# Minibinder variants against an Actinospica anti-sigma factor antagonist

Target sequence: METFDTPTMARFEQGVRVITHGTRLRLRLRGELDLVTAPGLLDVVAARLEQCRGHAVTELQIDCADLDFCDSSGLATLILARQRADAAGVRLVLSAQPRHLRHLFQLSGLSALFPAEPESEP

Starting binder: MSVKERMRELFEEGQRLMSERLGIPPVEVDEDNLFDGMIPFGLVMVELLRSQGRISPDVIEEYRELNRKFVEAVEEYVEEEEEEQ

All structures and outcomes here are computed from comparisons of predicted interfaces; none is measured.

## The face opposite target Phe69 and His100

Predicted affinity falls after V71A. Val71, on binder helix 3, rests against target Phe69 and Asp71, whereas alanine reaches only Phe69. Losing two methyl groups probably leaves this spot underfilled, and the starting design remains the current lead.

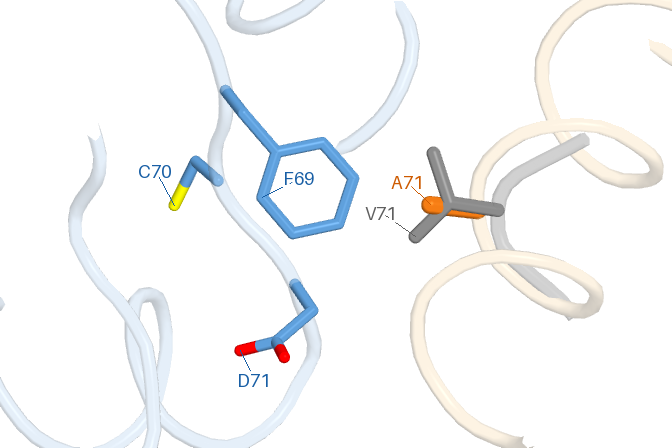
V71A near target Phe69 and Asp71, with the old side chain gray, the new one orange and target residues blue. These views use one predicted model apiece and draw its polar contacts as dashes; the text counts only contacts that most of the models share.

With M38F/E47D/E75Y/E82Y in place, the binder is expected to bind about as well as the current lead. On helix 2, Phe38 gains packing against target Asp71, Ser72 and Leu75, while Asp47 loses a marginal contact with Leu80. On helix 3, Tyr75 hydrogen-bonds to target His100 instead of His103, and Tyr82 gives up a salt bridge to Arg99. Gains and losses may cancel, and the edits are dropped.

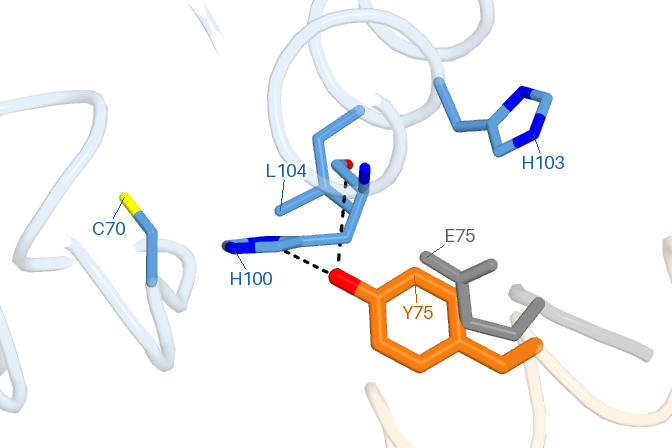
E75Y near target His100, His103 and Leu104.

V71I is a neutral change in the predictions and is not kept. Isoleucine preserves valine's contacts and adds target Leu104, although binder Glu75 stops packing against His100. Taken with the alanine result, this suggests that valine is already large enough.

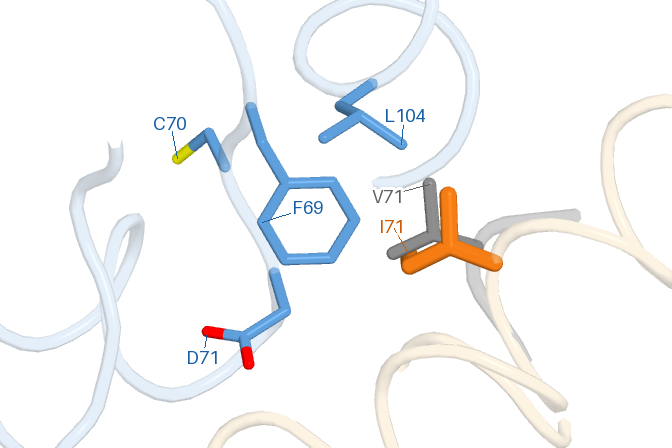
V71I near target Phe69, Asp71 and Leu104.

## Helix 2 against the target's leucines

F35Y leaves modelled binding essentially as it is. Both aromatic rings, early in binder helix 2, lie against target Leu107 and Ser108. The added hydroxyl finds no hydrogen-bond partner on the target, and phenylalanine stays.

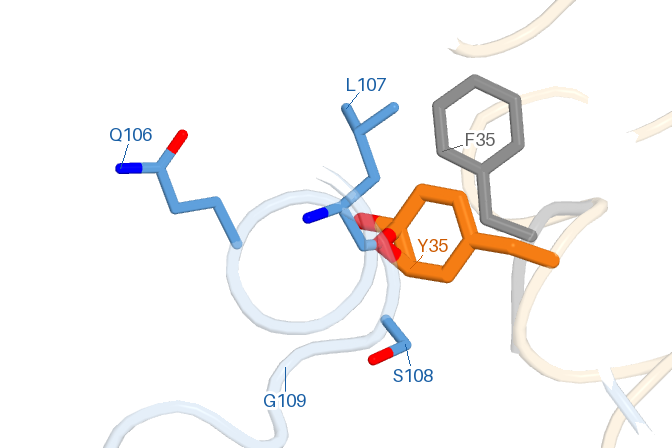
F35Y near target Leu107 and Ser108.

The I39L/R50Q variant ranks about level with the current lead for predicted binding and is set aside. Binder Leu39 extends isoleucine's contact with target Leu75 to Ala76, Ile79 and Leu110. Gln50 keeps target Leu42 and removes a positive charge near Arg84, but loses Pro39 and the salt bridge to Asp43. The broader packing may be offset by these losses.

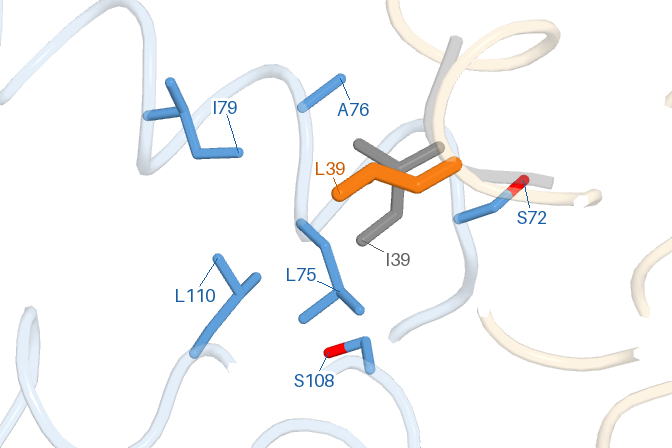
I39L near target Leu75, Ala76, Ile79 and Leu110.

## Contacts around the target's Glu32–Val36 loop

Predicted binding of F35N/L43Y/E47A/I60N falls far below that of the current lead. Before editing, binder Phe35 covers target Leu107, Leu43 meets Ala76 and Leu80, Glu47 grazes Leu80, and Ile60 on helix 3 touches Leu35. The variant cannot be placed reliably, so its contacts are unknown. Making two hydrophobic contacts polar is a plausible cause, but no edit is isolated.

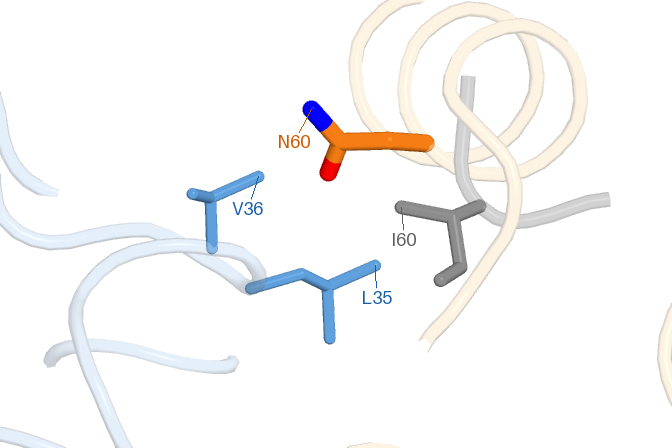
I60N near target Leu35 and Val36.

Computed affinity drops sharply after E47M/L49F/R64A/E75Q, again without a dependable binding geometry. Alanine cannot reproduce binder Arg64's salt bridges to target Glu32 and Asp34, and Phe49 adds bulk where leucine meets target Leu35 and Pro39. The other edits alter side chains facing target Leu80 and His100/His103. Any of the four could contribute.

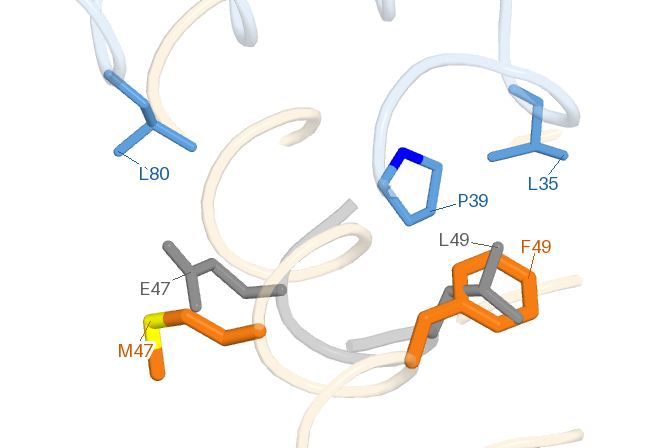
L49F/E47M near target Leu35, Pro39 and Leu80.

With R68Y, the binder is expected to bind less well. Arg68, on binder helix 3, both lies against target Phe69 and forms a salt bridge with Glu32. Tyrosine keeps only the packing, suggesting that the charge matters. A new hydrogen bond from binder Tyr63 to target Ser72 does not appear to compensate.

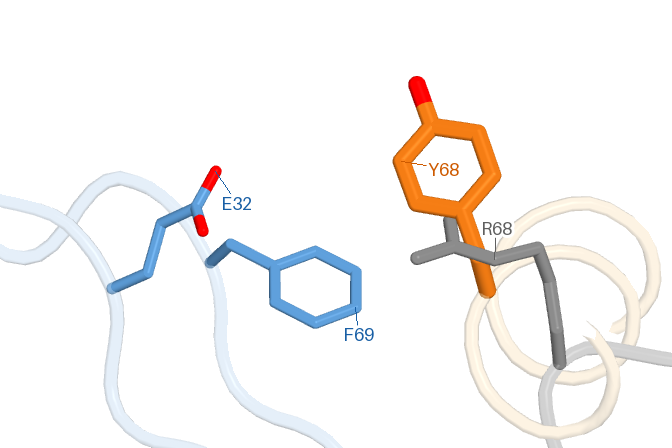
R68Y near target Glu32 and Phe69.

## The patch at target Leu107, Ser108 and Leu110

F35V is a predicted improvement and becomes the current lead. Valine touches target Leu107 and Ser108, just as phenylalanine does. A compact side chain may let the helix settle better, but the contacts do not establish why. The bond from binder Tyr63 to target Ser72 also appears here, though it accompanies the neutral I39L/R50Q and the poorer R68Y too.

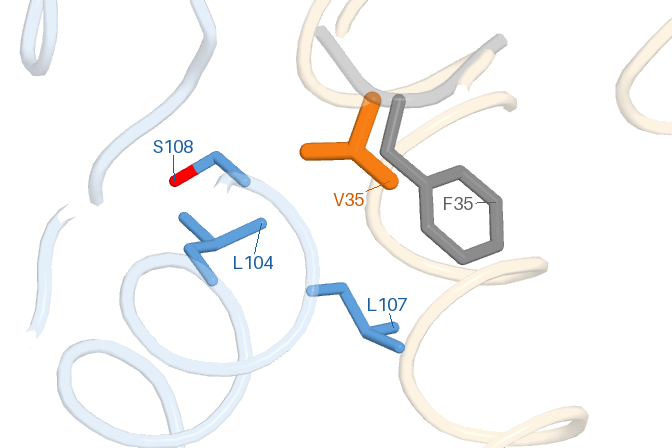
F35V near target Leu104, Leu107 and Ser108.

I39N/E75D greatly weakens modelled binding. Binder Ile39 sits against target Leu75 and Leu110, which asparagine only brushes. Asp75 retains the hydrogen bond to target His103 but loses glutamate's packing against both His100 and His103. Both edits reduce packing, and a polar amide probably suits the leucine patch poorly, but their shares cannot be separated.

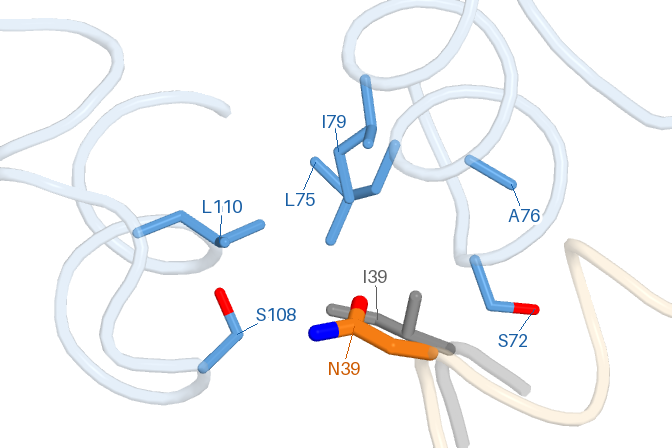
I39N near target Leu75, Ser108 and Leu110.

## Helix 3 and neighboring helix 2 contacts

The L43K/Y63F/R64H/R68L variant ranks far below the current lead for predicted binding and yields no trustworthy complex. It replaces both binder arginines that pair with target Glu32 and Asp34, removes the Tyr63 hydroxyl that bonds to Ser72 and Ser73, and charges a position facing Ala76 and Leu80. Lost charge pairing would fit the R68Y result, though it need not be the whole cause.

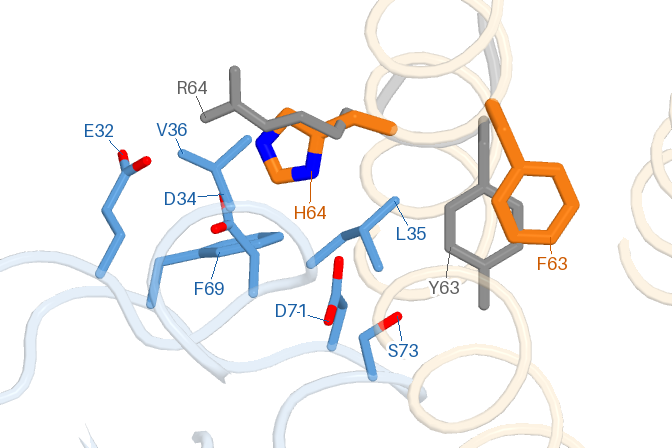
R64H/Y63F near target Glu32, Asp34, Leu35 and Ser73, with the variant laid onto the earlier design's pose.

D36S/E75M outperforms the current lead in predicted binding, and both edits are carried forward. Ser36, on binder helix 2, keeps aspartate's contact with target Ser108. Met75 gives up target His103, including the hydrogen bond, but keeps His100 and reaches Leu104. Elsewhere, binder Val46 gains target Leu80 and binder Arg50 loses Pro39. Methionine's flexible, nonpolar chain plausibly suits Leu104, although removing the charge at binder position 36 may also help.

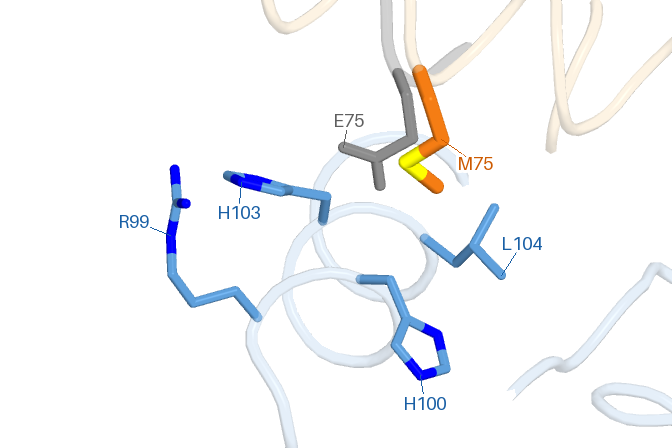
E75M near target His100, His103 and Leu104.

Predicted affinity is about unchanged after I39V. The shorter binder side chain keeps target Leu75 and loses Leu110, suggesting that the latter contact is dispensable while the position stays hydrophobic. Isoleucine is retained.

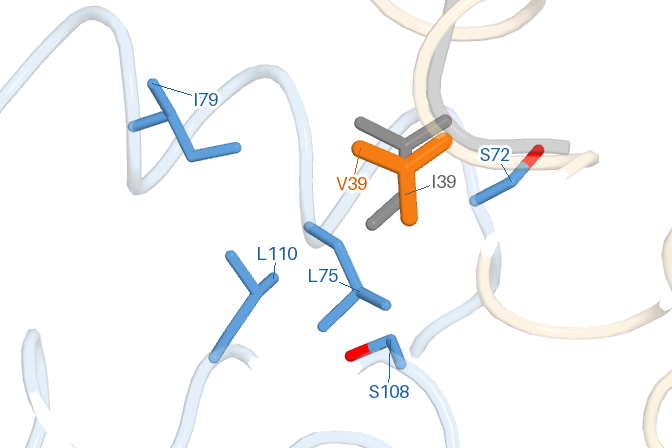
I39V near target Leu75 and Leu110.

With R68S, the binder is expected to bind much more weakly. Serine makes no stable target contact, losing both the Glu32 salt bridge and the packing on Phe69. Tyrosine, which keeps the packing, costs less in the earlier background, so arginine's charge and long chain both appear useful.

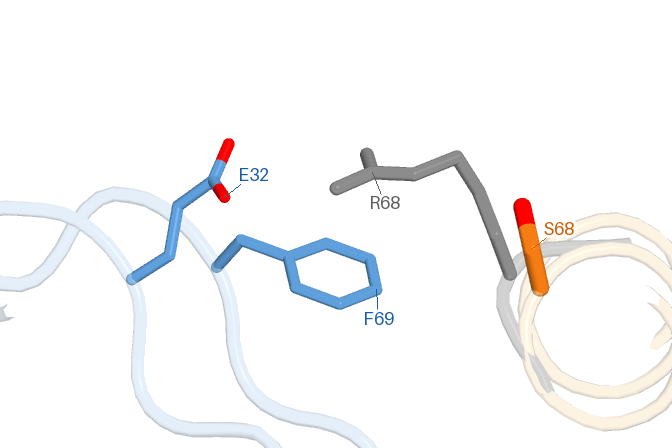
R68S near target Glu32 and Phe69.

## The surface from target Leu35 to Ser73

M45F/L49E is a predicted setback. On binder helix 2, Phe45 maintains methionine's contact with target Leu35, but Glu49 only skims Leu35 and Pro39, whereas leucine sits firmly against Leu35. Binder Val46 also loses target Leu80. A carboxylate beside this nonpolar surface is a likely liability, though the ring could contribute too.

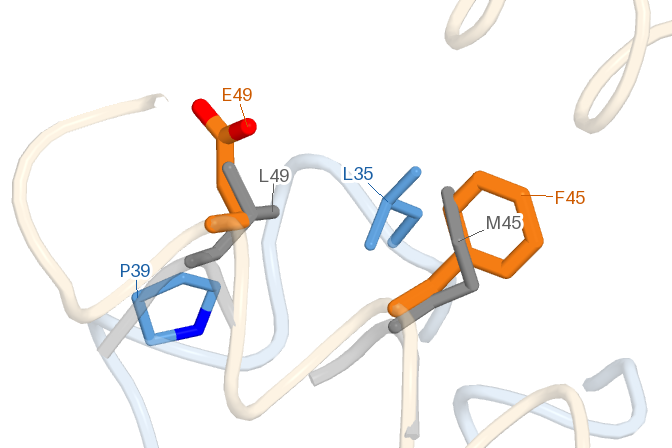
L49E/M45F near target Leu35 and Pro39.

V35E/G42N/L43F/V78Q severely weakens modelled binding, leaving the binder's position uncertain. Glu35 brings charge to a site facing target Leu107, and Gln78 replaces a valine that meets His103. Asn42 and Phe43 add bulk opposite target Ser72, Ser73, Ala76 and Leu80, where binder Gly42 may leave room for close approach. Polarity and crowding are both possible explanations.

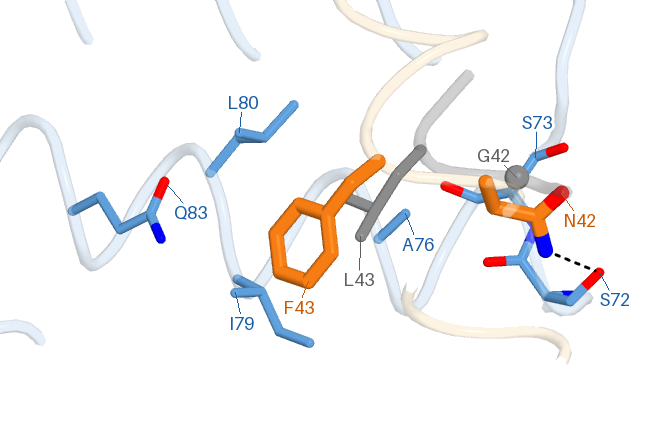
L43F/G42N near target Ser73, Ala76 and Leu80.

The E31D/R50M/Y63F/N67D variant ranks above the current lead for predicted binding and is adopted. On binder helix 3, Asn67 hydrogen-bonds to target Ser72; Asp67 bonds to the side chains and backbones of both Ser72 and Ser73, despite the nearby negative charge of target Asp71. Phe63 loses tyrosine's bonds to those serines and only grazes target Leu35, so aspartate may take over its polar role.

Binder Met50 keeps target Leu42, regains Pro39 and removes the positive charge near Arg84. Binder loop residue 31 has no lasting target contact before or after, while binder Val71 gains Leu104. The serine network and nonpolar packing are plausible sources of the gain, but no edit can be credited alone.

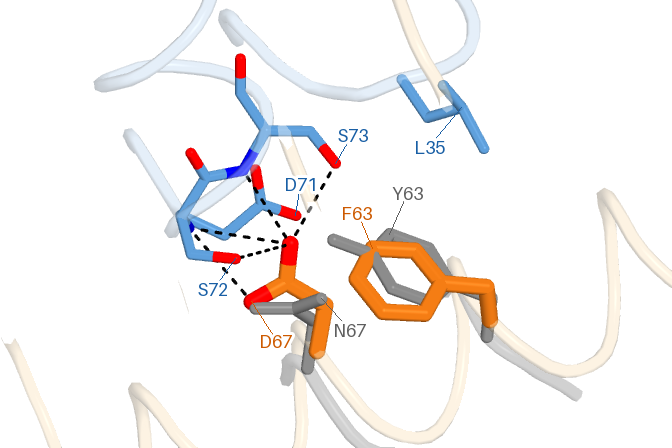
N67D/Y63F near target Leu35, Asp71, Ser72 and Ser73.

## The assembled interface

The best design overall carries E31D/F35V/D36S/R50M/Y63F/N67D/E75M. It has a confidently modelled interface and is predicted to bind far better than the starting design.

Final binder: MSVKERMRELFEEGQRLMSERLGIPPVEVDDDNLVSGMIPFGLVMVELLMSQGRISPDVIEEFRELDRKFVEAVMEYVEEEEEEQ

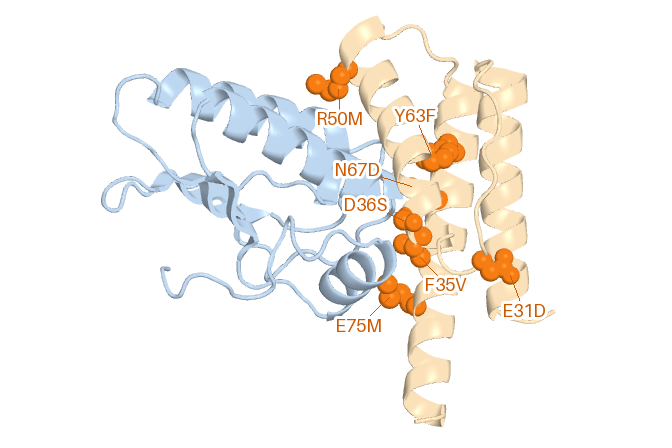
The final complex, with the target pale blue, the binder pale orange and side chains that differ from the start as orange spheres.

The predictions favor nonpolar side chains along binder helix 2: valine rather than an aromatic ring at 35, against target Leu107, and an aliphatic residue at 39, against Leu75. Binder Leu43, Val46, Leu49 and Met50 cover target Leu80, Ala38, Leu35 and Pro39, although none is tested alone.

On binder helix 3, they favor arginine at 68 for target Glu32 and Phe69, and valine or isoleucine at 71. Evidence from combined edits also supports binder Arg64 opposite target Asp34, Asp67 accepting hydrogen bonds from target Ser72 and Ser73, and Met75 against target Leu104.

The clearest changes to avoid are shrinking binder Val71 and replacing Arg68. Polar or charged residues at binder positions 35, 39 and 49, and added bulk at 42 and 43, also look unfavorable, though they occur only alongside other edits.